Scientist: The target is a Fido domain-containing protein from a marine sediment metagenome: MDVNAFVRKEVSNQGFDLNTVVGQERVEWMNQAWGYAVLHADEKPTIHDVLELGWLVERELNSCGFRACNVEVGGRHCPHFSAVDSMMKALFRRMGDLAPLEFYYQFEVIHPFLDGNGRVGKVLLCWLLGTLDDPEMPSDLFGSGVP

The starting minibinder is: MPSSSSSSSRLNFENPSKMKKAYRALMRRDDAGVWRILEGIPKNEALAYLDVFLAIAERDLNSGSPTPLTDEEYDAFEDVLALAKAFYAAVEAR

Predicted complex (target, then binder):
Amino acid sequence: MDVNAFVRKEVSNQGFDLNTVVGQERVEWMNQAWGYAVLHADEKPTIHDVLELGWLVERELNSCGFRACNVEVGGRHCPHFSAVDSMMKALFRRMGDLAPLEFYYQFEVIHPFLDGNGRVGKVLLCWLLGTLDDPEMPSDLFGSGVP
Amino acid sequence: MPSSSSSSSRLNFENPSKMKKAYRALMRRDDAGVWRILEGIPKNEALAYLDVFLAIAERDLNSGSPTPLTDEEYDAFEDVLALAKAFYAAVEAR
Repeated sequence: MDVNAFVRKEVSNQGFDLNTVVGQERVEWMNQAWGYAVLHADEKPTIHDVLELGWLVERELNSCGFRACNVEVGGRHCPHFSAVDSMMKALFRRMGDLAPLEFYYQFEVIHPFLDGNGRVGKVLLCWLLGTLDDPEMPSDLFGSGVP
Repeated sequence: MPSSSSSSSRLNFENPSKMKKAYRALMRRDDAGVWRILEGIPKNEALAYLDVFLAIAERDLNSGSPTPLTDEEYDAFEDVLALAKAFYAAVEAR
């Protein structure tokens, strides 16, 4: 799939109206996050890269890094915010032992940001798969609720 | 013909080596190296690369970063940001 088409589809799937200033801004922000991943794709992503991607897709909500409050996705309680840092460290230690899709699903289960988790997760998936130049949309993890 | 607003500011990810080379040149503050690459690609593609570089440089200087910068890192990133802004203006004026 064309990268611009993938990004626009993801931003639209997250509930943004692409005909608005805000929707276009989110497309631009995710394009910039995609560019970040392309620039660093010779190496595996790190937690620092995740924090950069989080900010790049959501400048204001993710400005302080991982979430400091609890959230729900499709009625599922995500991990307590105080556990996010340790769970992310544990996930990244296992990166070499997980298939890229399994890593992506575990990232989305942790849901480390206030917003943009679906966008960041899809960037990370395509980075790990080596498909940043020809992405495919993954299956929904939680039905309609997981971005 | 589509309107100019429908075709602007798109990244070309089919051949990322030019963007990578331009970014590495920018991080070395190799002005001639950056310009040589940006001069050889379409205006909107060059602006899209620079949009990425500006976003990264702005983040690197953001005081809300989880890891504080050293004085040396801050000065280096400030120089990179200034260069990226200068290249953006130059390409935009083409």

Colleague: All the structures and binding outcomes here are computed, not measured.

Scientist: What does D51->H/F53->M/N62->L do? In the binder's third helix, F53 rests against target L39, while D51 and N62 graze target Q32 and W55.

Colleague: Predicted binding is much weaker, and no reliable pose emerges. Losing the aromatic ring against target L39 may matter, but the three changes cannot be separated.

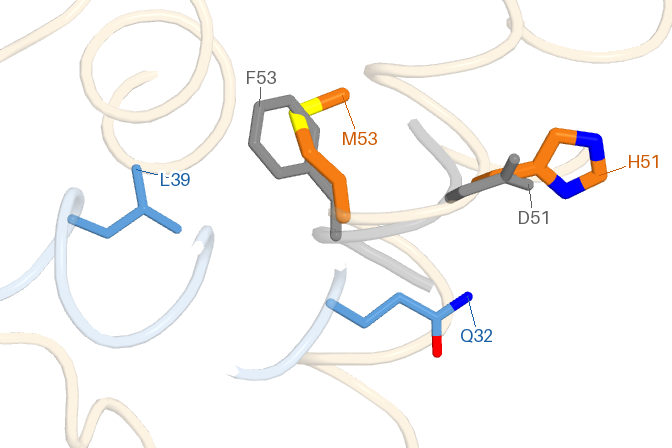
D51->H and F53->M are overlaid on the earlier pose near target Q32 and L39, with old side chains gray, new ones orange and target residues blue. Each close-up shows one of several predicted models, with close polar atoms joined by dashes; the text goes by what most predictions agree on, which may be fewer bonds.

Scientist: From the start again, what about F13->Y/D60->W? Binder F13 sits in a loop touching target V3, W34, G35 and V38, and binder D60 lies near the like-charged target E52.

Colleague: Predicted affinity falls, and the binder's placement is uncertain. A hydroxyl may suit that nonpolar patch poorly, or tryptophan may be too bulky.

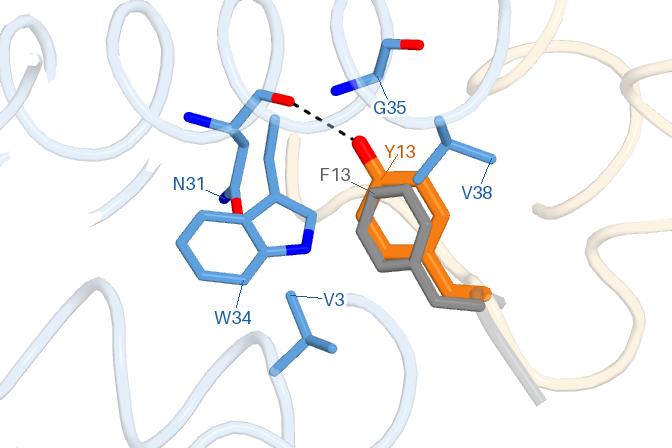
F13->Y is shown with target V3, N31, W34, G35 and V38.

Scientist: And L11->M/F53->V/E58->D? Binder L11 contacts target N31, F53 meets target L39, and E58 brushes target W55.

Colleague: Predicted affinity decreases sharply, leaving no trustworthy contacts. Valine is short and less suited to helices, so it may replace F53 badly.

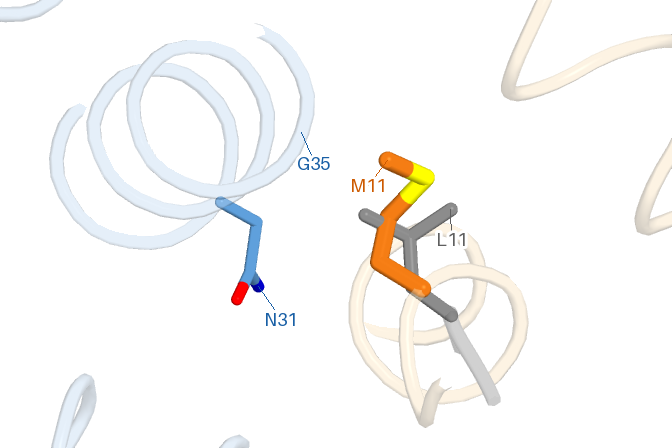
L11->M appears beside target N31 and G35.

Scientist: What about S3->R/R10->E, in the binder's opening loop? S3 has no lasting partner, and R10 sits near target R8, another positive charge.

Colleague: Predicted binding is stronger, and this becomes the baseline. R3 forms a salt bridge with target E28, while E10 forms one with target R8 and touches target N4. Better charge matching probably helps, though neither change is tested alone.

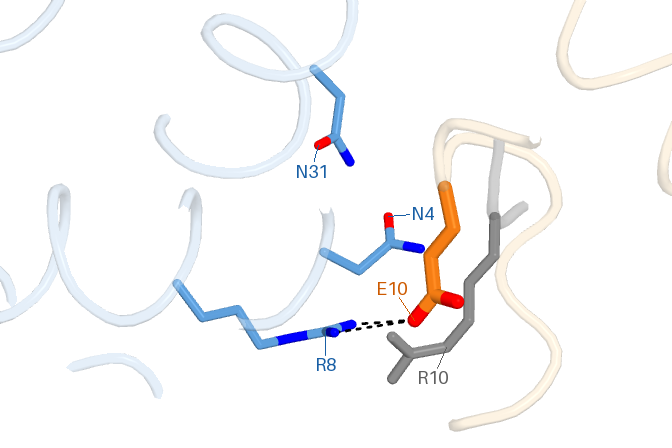
R10->E is shown with target N4, R8 and N31.

Scientist: How does R3->Y/K20->G/D51->Q fare? Binder R3 pairs with target E28, and D51 skims target Q32. K20, in the binder's first helix, touches target L39 and pairs with target D42.

Colleague: Predicted affinity falls steeply, with no dependable pose. Two salt-bridging side chains are gone, and glycine may also loosen the helix.

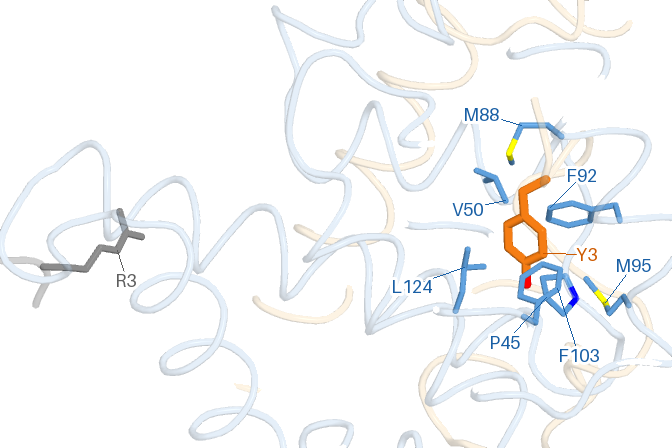
R3->Y is overlaid on the earlier pose, with target residues including P45, V50, M88 and F92.

Scientist: What if the only change is F53->L, where the binder meets target L39?

Colleague: Predicted binding is far weaker, and the binder cannot be placed reliably. Leucine is hydrophobic too, so the ring's size or shape probably matters here.

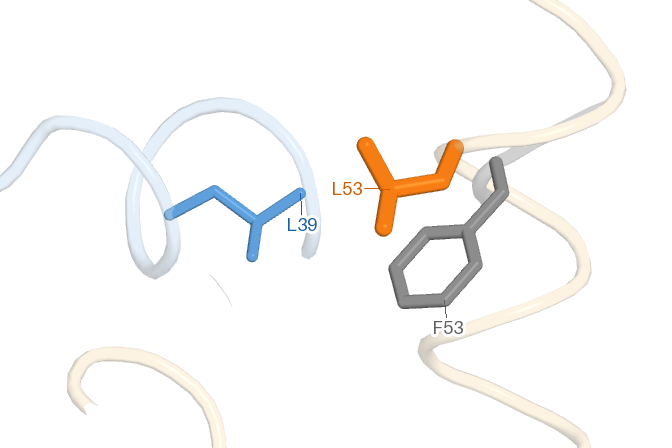
F53->L appears beside target L39.

Scientist: And R3->S/E10->R/D60->R? Binder R3 and E10 pair with target E28 and R8, while D60 is near target E52.

Colleague: There is a large decrease in predicted affinity, and no clear pose. Arginine at 60 could in principle attract target E52, but any benefit seems insufficient to offset undoing the loop's charge matching.

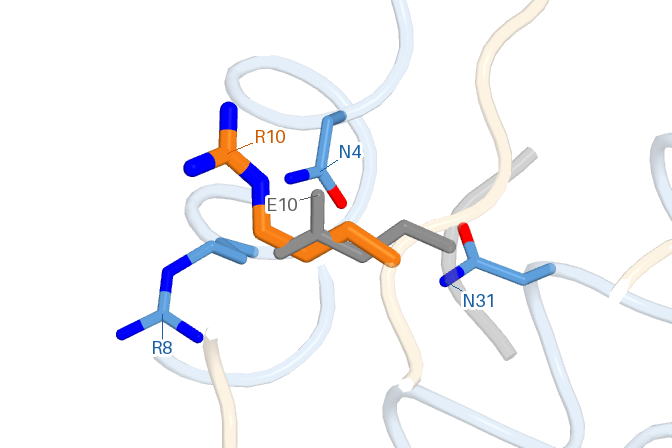
E10->R is shown with target N4, R8 and N31.

Scientist: What about I56->W? That isoleucine, in the binder's third helix, lies against target Y36.

Colleague: Predicted affinity falls a long way. No pose is credible, but I suspect tryptophan is too large to fit between the binder and target helices.

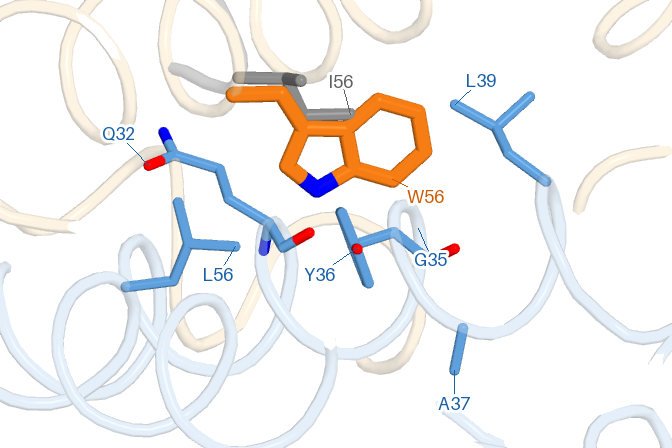
I56->W is overlaid on the earlier pose near target Q32, G35, Y36 and L39.

Scientist: How about L11->I/K20->A? In the baseline, binder L11 touches target N31 and W34, and its backbone hydrogen-bonds to target N4. K20 engages target L39 and D42.

Colleague: Predicted binding is much weaker, with the arrangement unresolved. Alanine cannot keep the salt bridge, and isoleucine's branching near the backbone might disturb the loop.

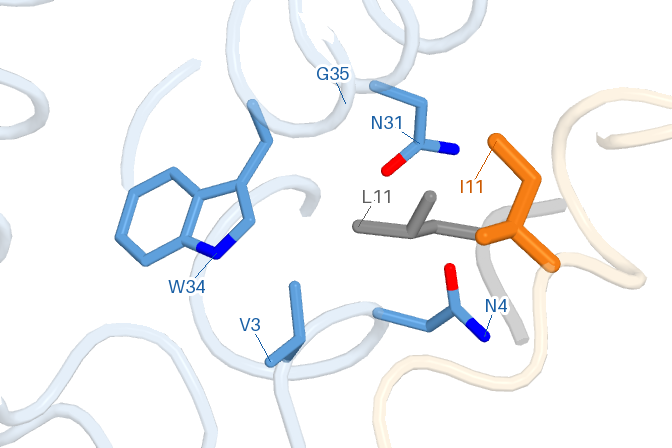
L11->I appears with target V3, N4, N31, W34 and G35.

Scientist: What does F13->L do? The binder's ring currently touches target V3, W34 and V38.

Colleague: Predicted affinity rises, so L13 joins the baseline. It keeps target V3 and V38 but gives up W34. The contacts alone don't explain the gain, though a smaller nonpolar side chain may let the loop settle better.

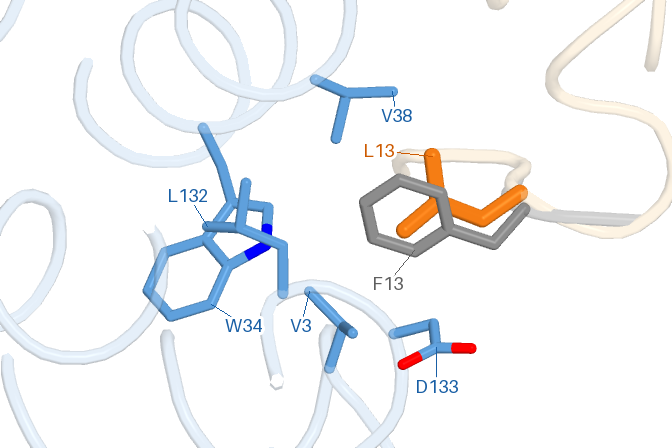
F13->L is shown with target V3, W34, V38, L132 and D133.

Scientist: And L13->V/D60->R? Binder L13 lies on target V3 and V38, and D60 remains near target E52.

Colleague: Predicted affinity decreases greatly, without a reliable pose. Valine may be too short for the patch. However, both variants containing D60->R do badly, so the arginine could also be responsible.

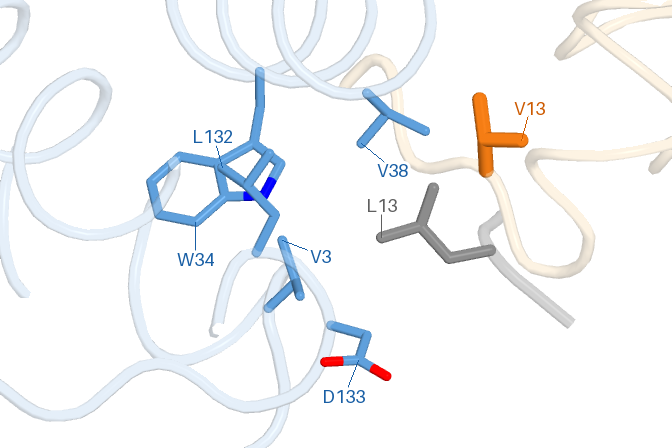
L13->V is overlaid on the earlier pose near target V3, W34 and V38.

Scientist: What about M19->L, in the binder's first helix, where methionine touches target L39?

Colleague: Predicted binding is far weaker. Leucine still touches target L39 and adds V38, so the contacts don't account for it. Perhaps the flexible, unbranched methionine fits more comfortably.

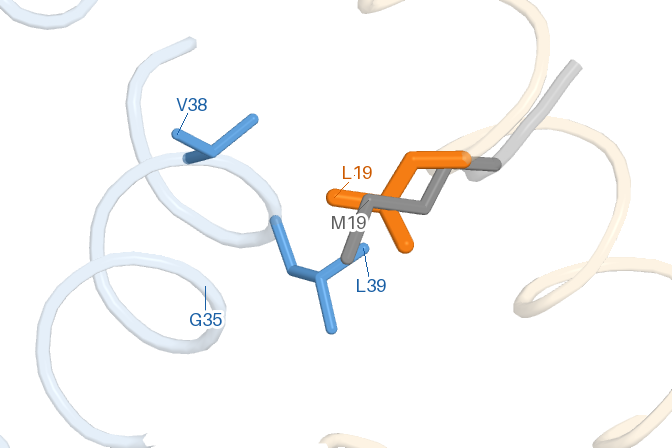
M19->L appears with target G35, V38 and L39.

Scientist: How does S6->G/E14->P fare? Neither binder loop residue has a consistent target contact.

Colleague: Predicted affinity falls sharply. The new residues have no steady partners either. Binder M19 gains target G35, but binder S9 loses its contact with target E28, and the backbone hydrogen bonds from binder S9 and L11 to target N31 and N4 disappear. Glycine and proline alter backbone flexibility, which plausibly shifts the loop between them.

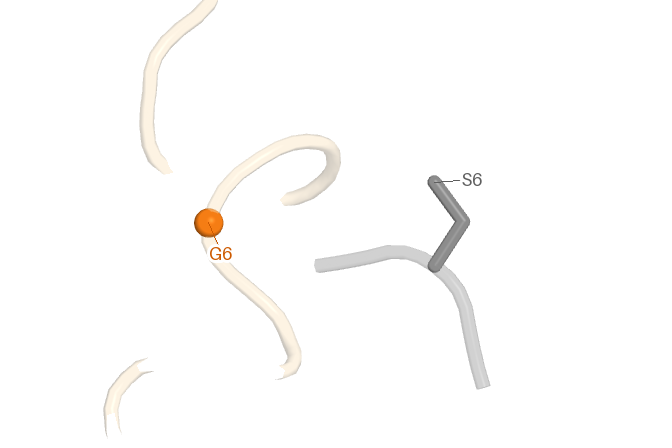
S6->G is shown with the old binder overlaid on the new pose and no target residue close enough to draw.

Scientist: And E10->N/E58->L? Binder E10 now touches only target N4, and E58 lightly contacts target W55.

Colleague: This variant has much weaker predicted binding and no settled pose. Both changes remove a negative charge, which may matter, but those modest contacts offer little explanation.

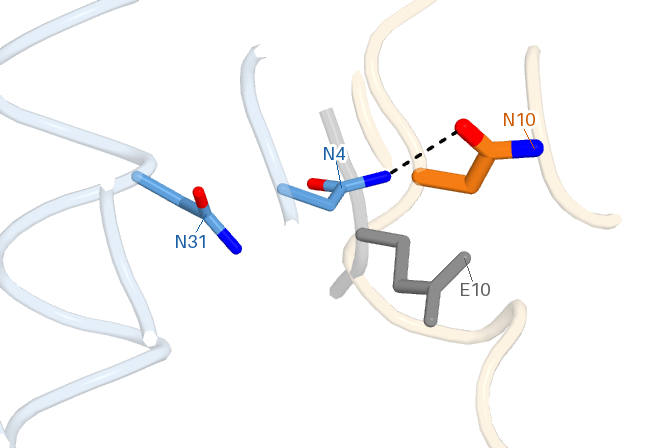
E10->N appears beside target N4 and N31.

Scientist: What about S9->T/I56->A? Binder S9 touches target E28 and makes a backbone hydrogen bond to target N31, while I56 rests on target Y36.

Colleague: Predicted affinity decreases steeply, and the new contacts are uncertain. Alanine probably leaves a gap beside target Y36, although threonine could also crowd the loop.

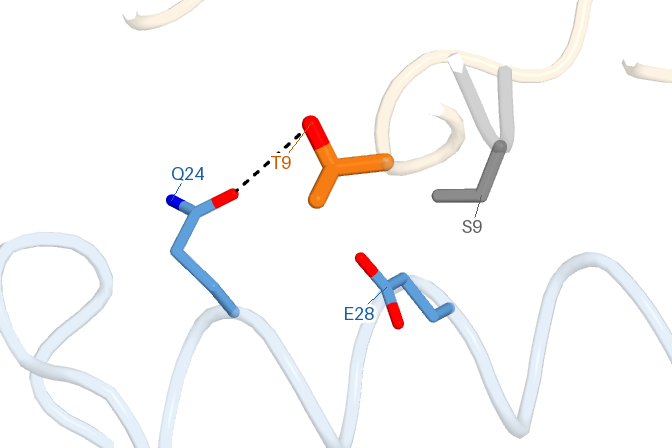
S9->T is shown with target Q24 and E28.

Scientist: What does E14->S/P66->V/T70->D do? All lie in binder loops. P66 contacts target L51, and the others have no steady partner.

Colleague: Predicted affinity increases, and all three changes enter the baseline. V66 only grazes target L51, and S14 and D70 make no lasting contact, but binder S65 gains a hydrogen bond to the backbone of target S63. Replacing proline may free the loop to form it, though no single change can take the credit.

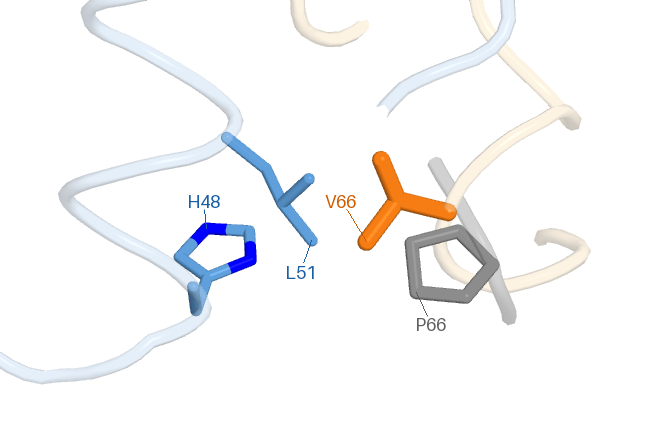
P66->V appears with target H48 and L51.

Scientist: And P16->E/D51->A/R59->A? Binder P16 and D51 brush target V38 and Q32. R59, in the third helix, lies against target W55 and forms a salt bridge with target E52.

Colleague: Predicted binding is much weaker, with no convincing pose. Losing R59 is a likely cause, since alanine supplies neither its charge nor its reach, but the other changes may contribute.

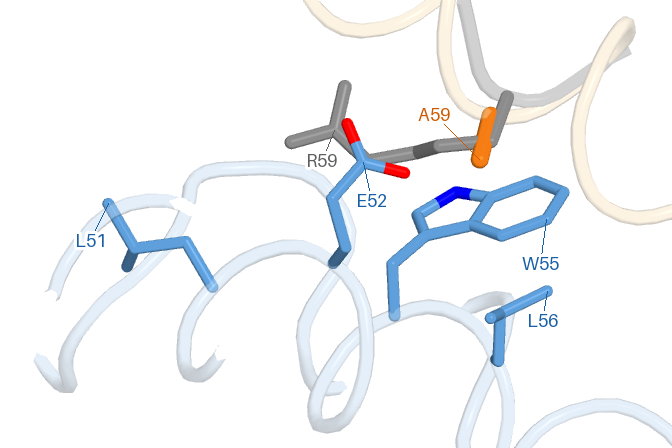
R59->A is overlaid on the earlier pose near target L51, E52, W55 and L56.

Scientist: Which design is best overall?

Colleague: The one carrying S3->R/R10->E/F13->L/E14->S/P66->V/T70->D, whose predicted binding is far stronger than the starting design's, with a confidently modelled interface: MPRSSSSSSELNLSNPSKMKKAYRALMRRDDAGVWRILEGIPKNEALAYLDVFLAIAERDLNSGSVTPLDDEEYDAFEDVLALAKAFYAAVEAR

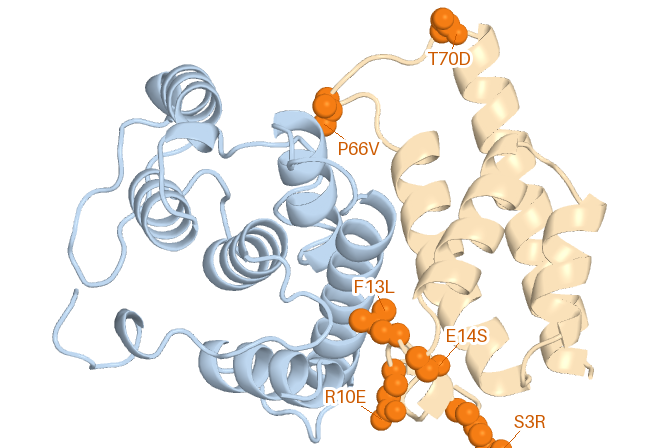
The final complex shows the target in pale blue and the binder in pale orange, with side chains that differ from the start as orange spheres.

Scientist: So what does this target want from a binder?

Colleague: The predictions favor closely fitted, largely nonpolar packing along the target helix bearing Q32, G35, Y36 and L39. Binder A55, V52 and I56 cover the first three, while M19, Y23 and F53 surround L39. Single changes support methionine at 19, an aromatic ring at 53 and a medium-sized side chain at 56. Positive charges flank this core, with binder K20 and R24 meeting target D42, and R59 meeting target E52.

In the opening loop, the predictions favor leucine at 13 against target V3 and V38, and a backbone that lets binder S9 and L11 hydrogen-bond to the target. Binder R3 and E10 are favored together, although their salt bridges do not persist in the final model. Binder S14, V66 and D70 are likewise favored as a set.

The predictions argue against leucine at binder positions 19 or 53 and tryptophan at 56. More tentatively, because those changes come in groups, they discourage removing the flanking positive charges, putting arginine or tryptophan at 60, or introducing glycine at 6 with proline at 14.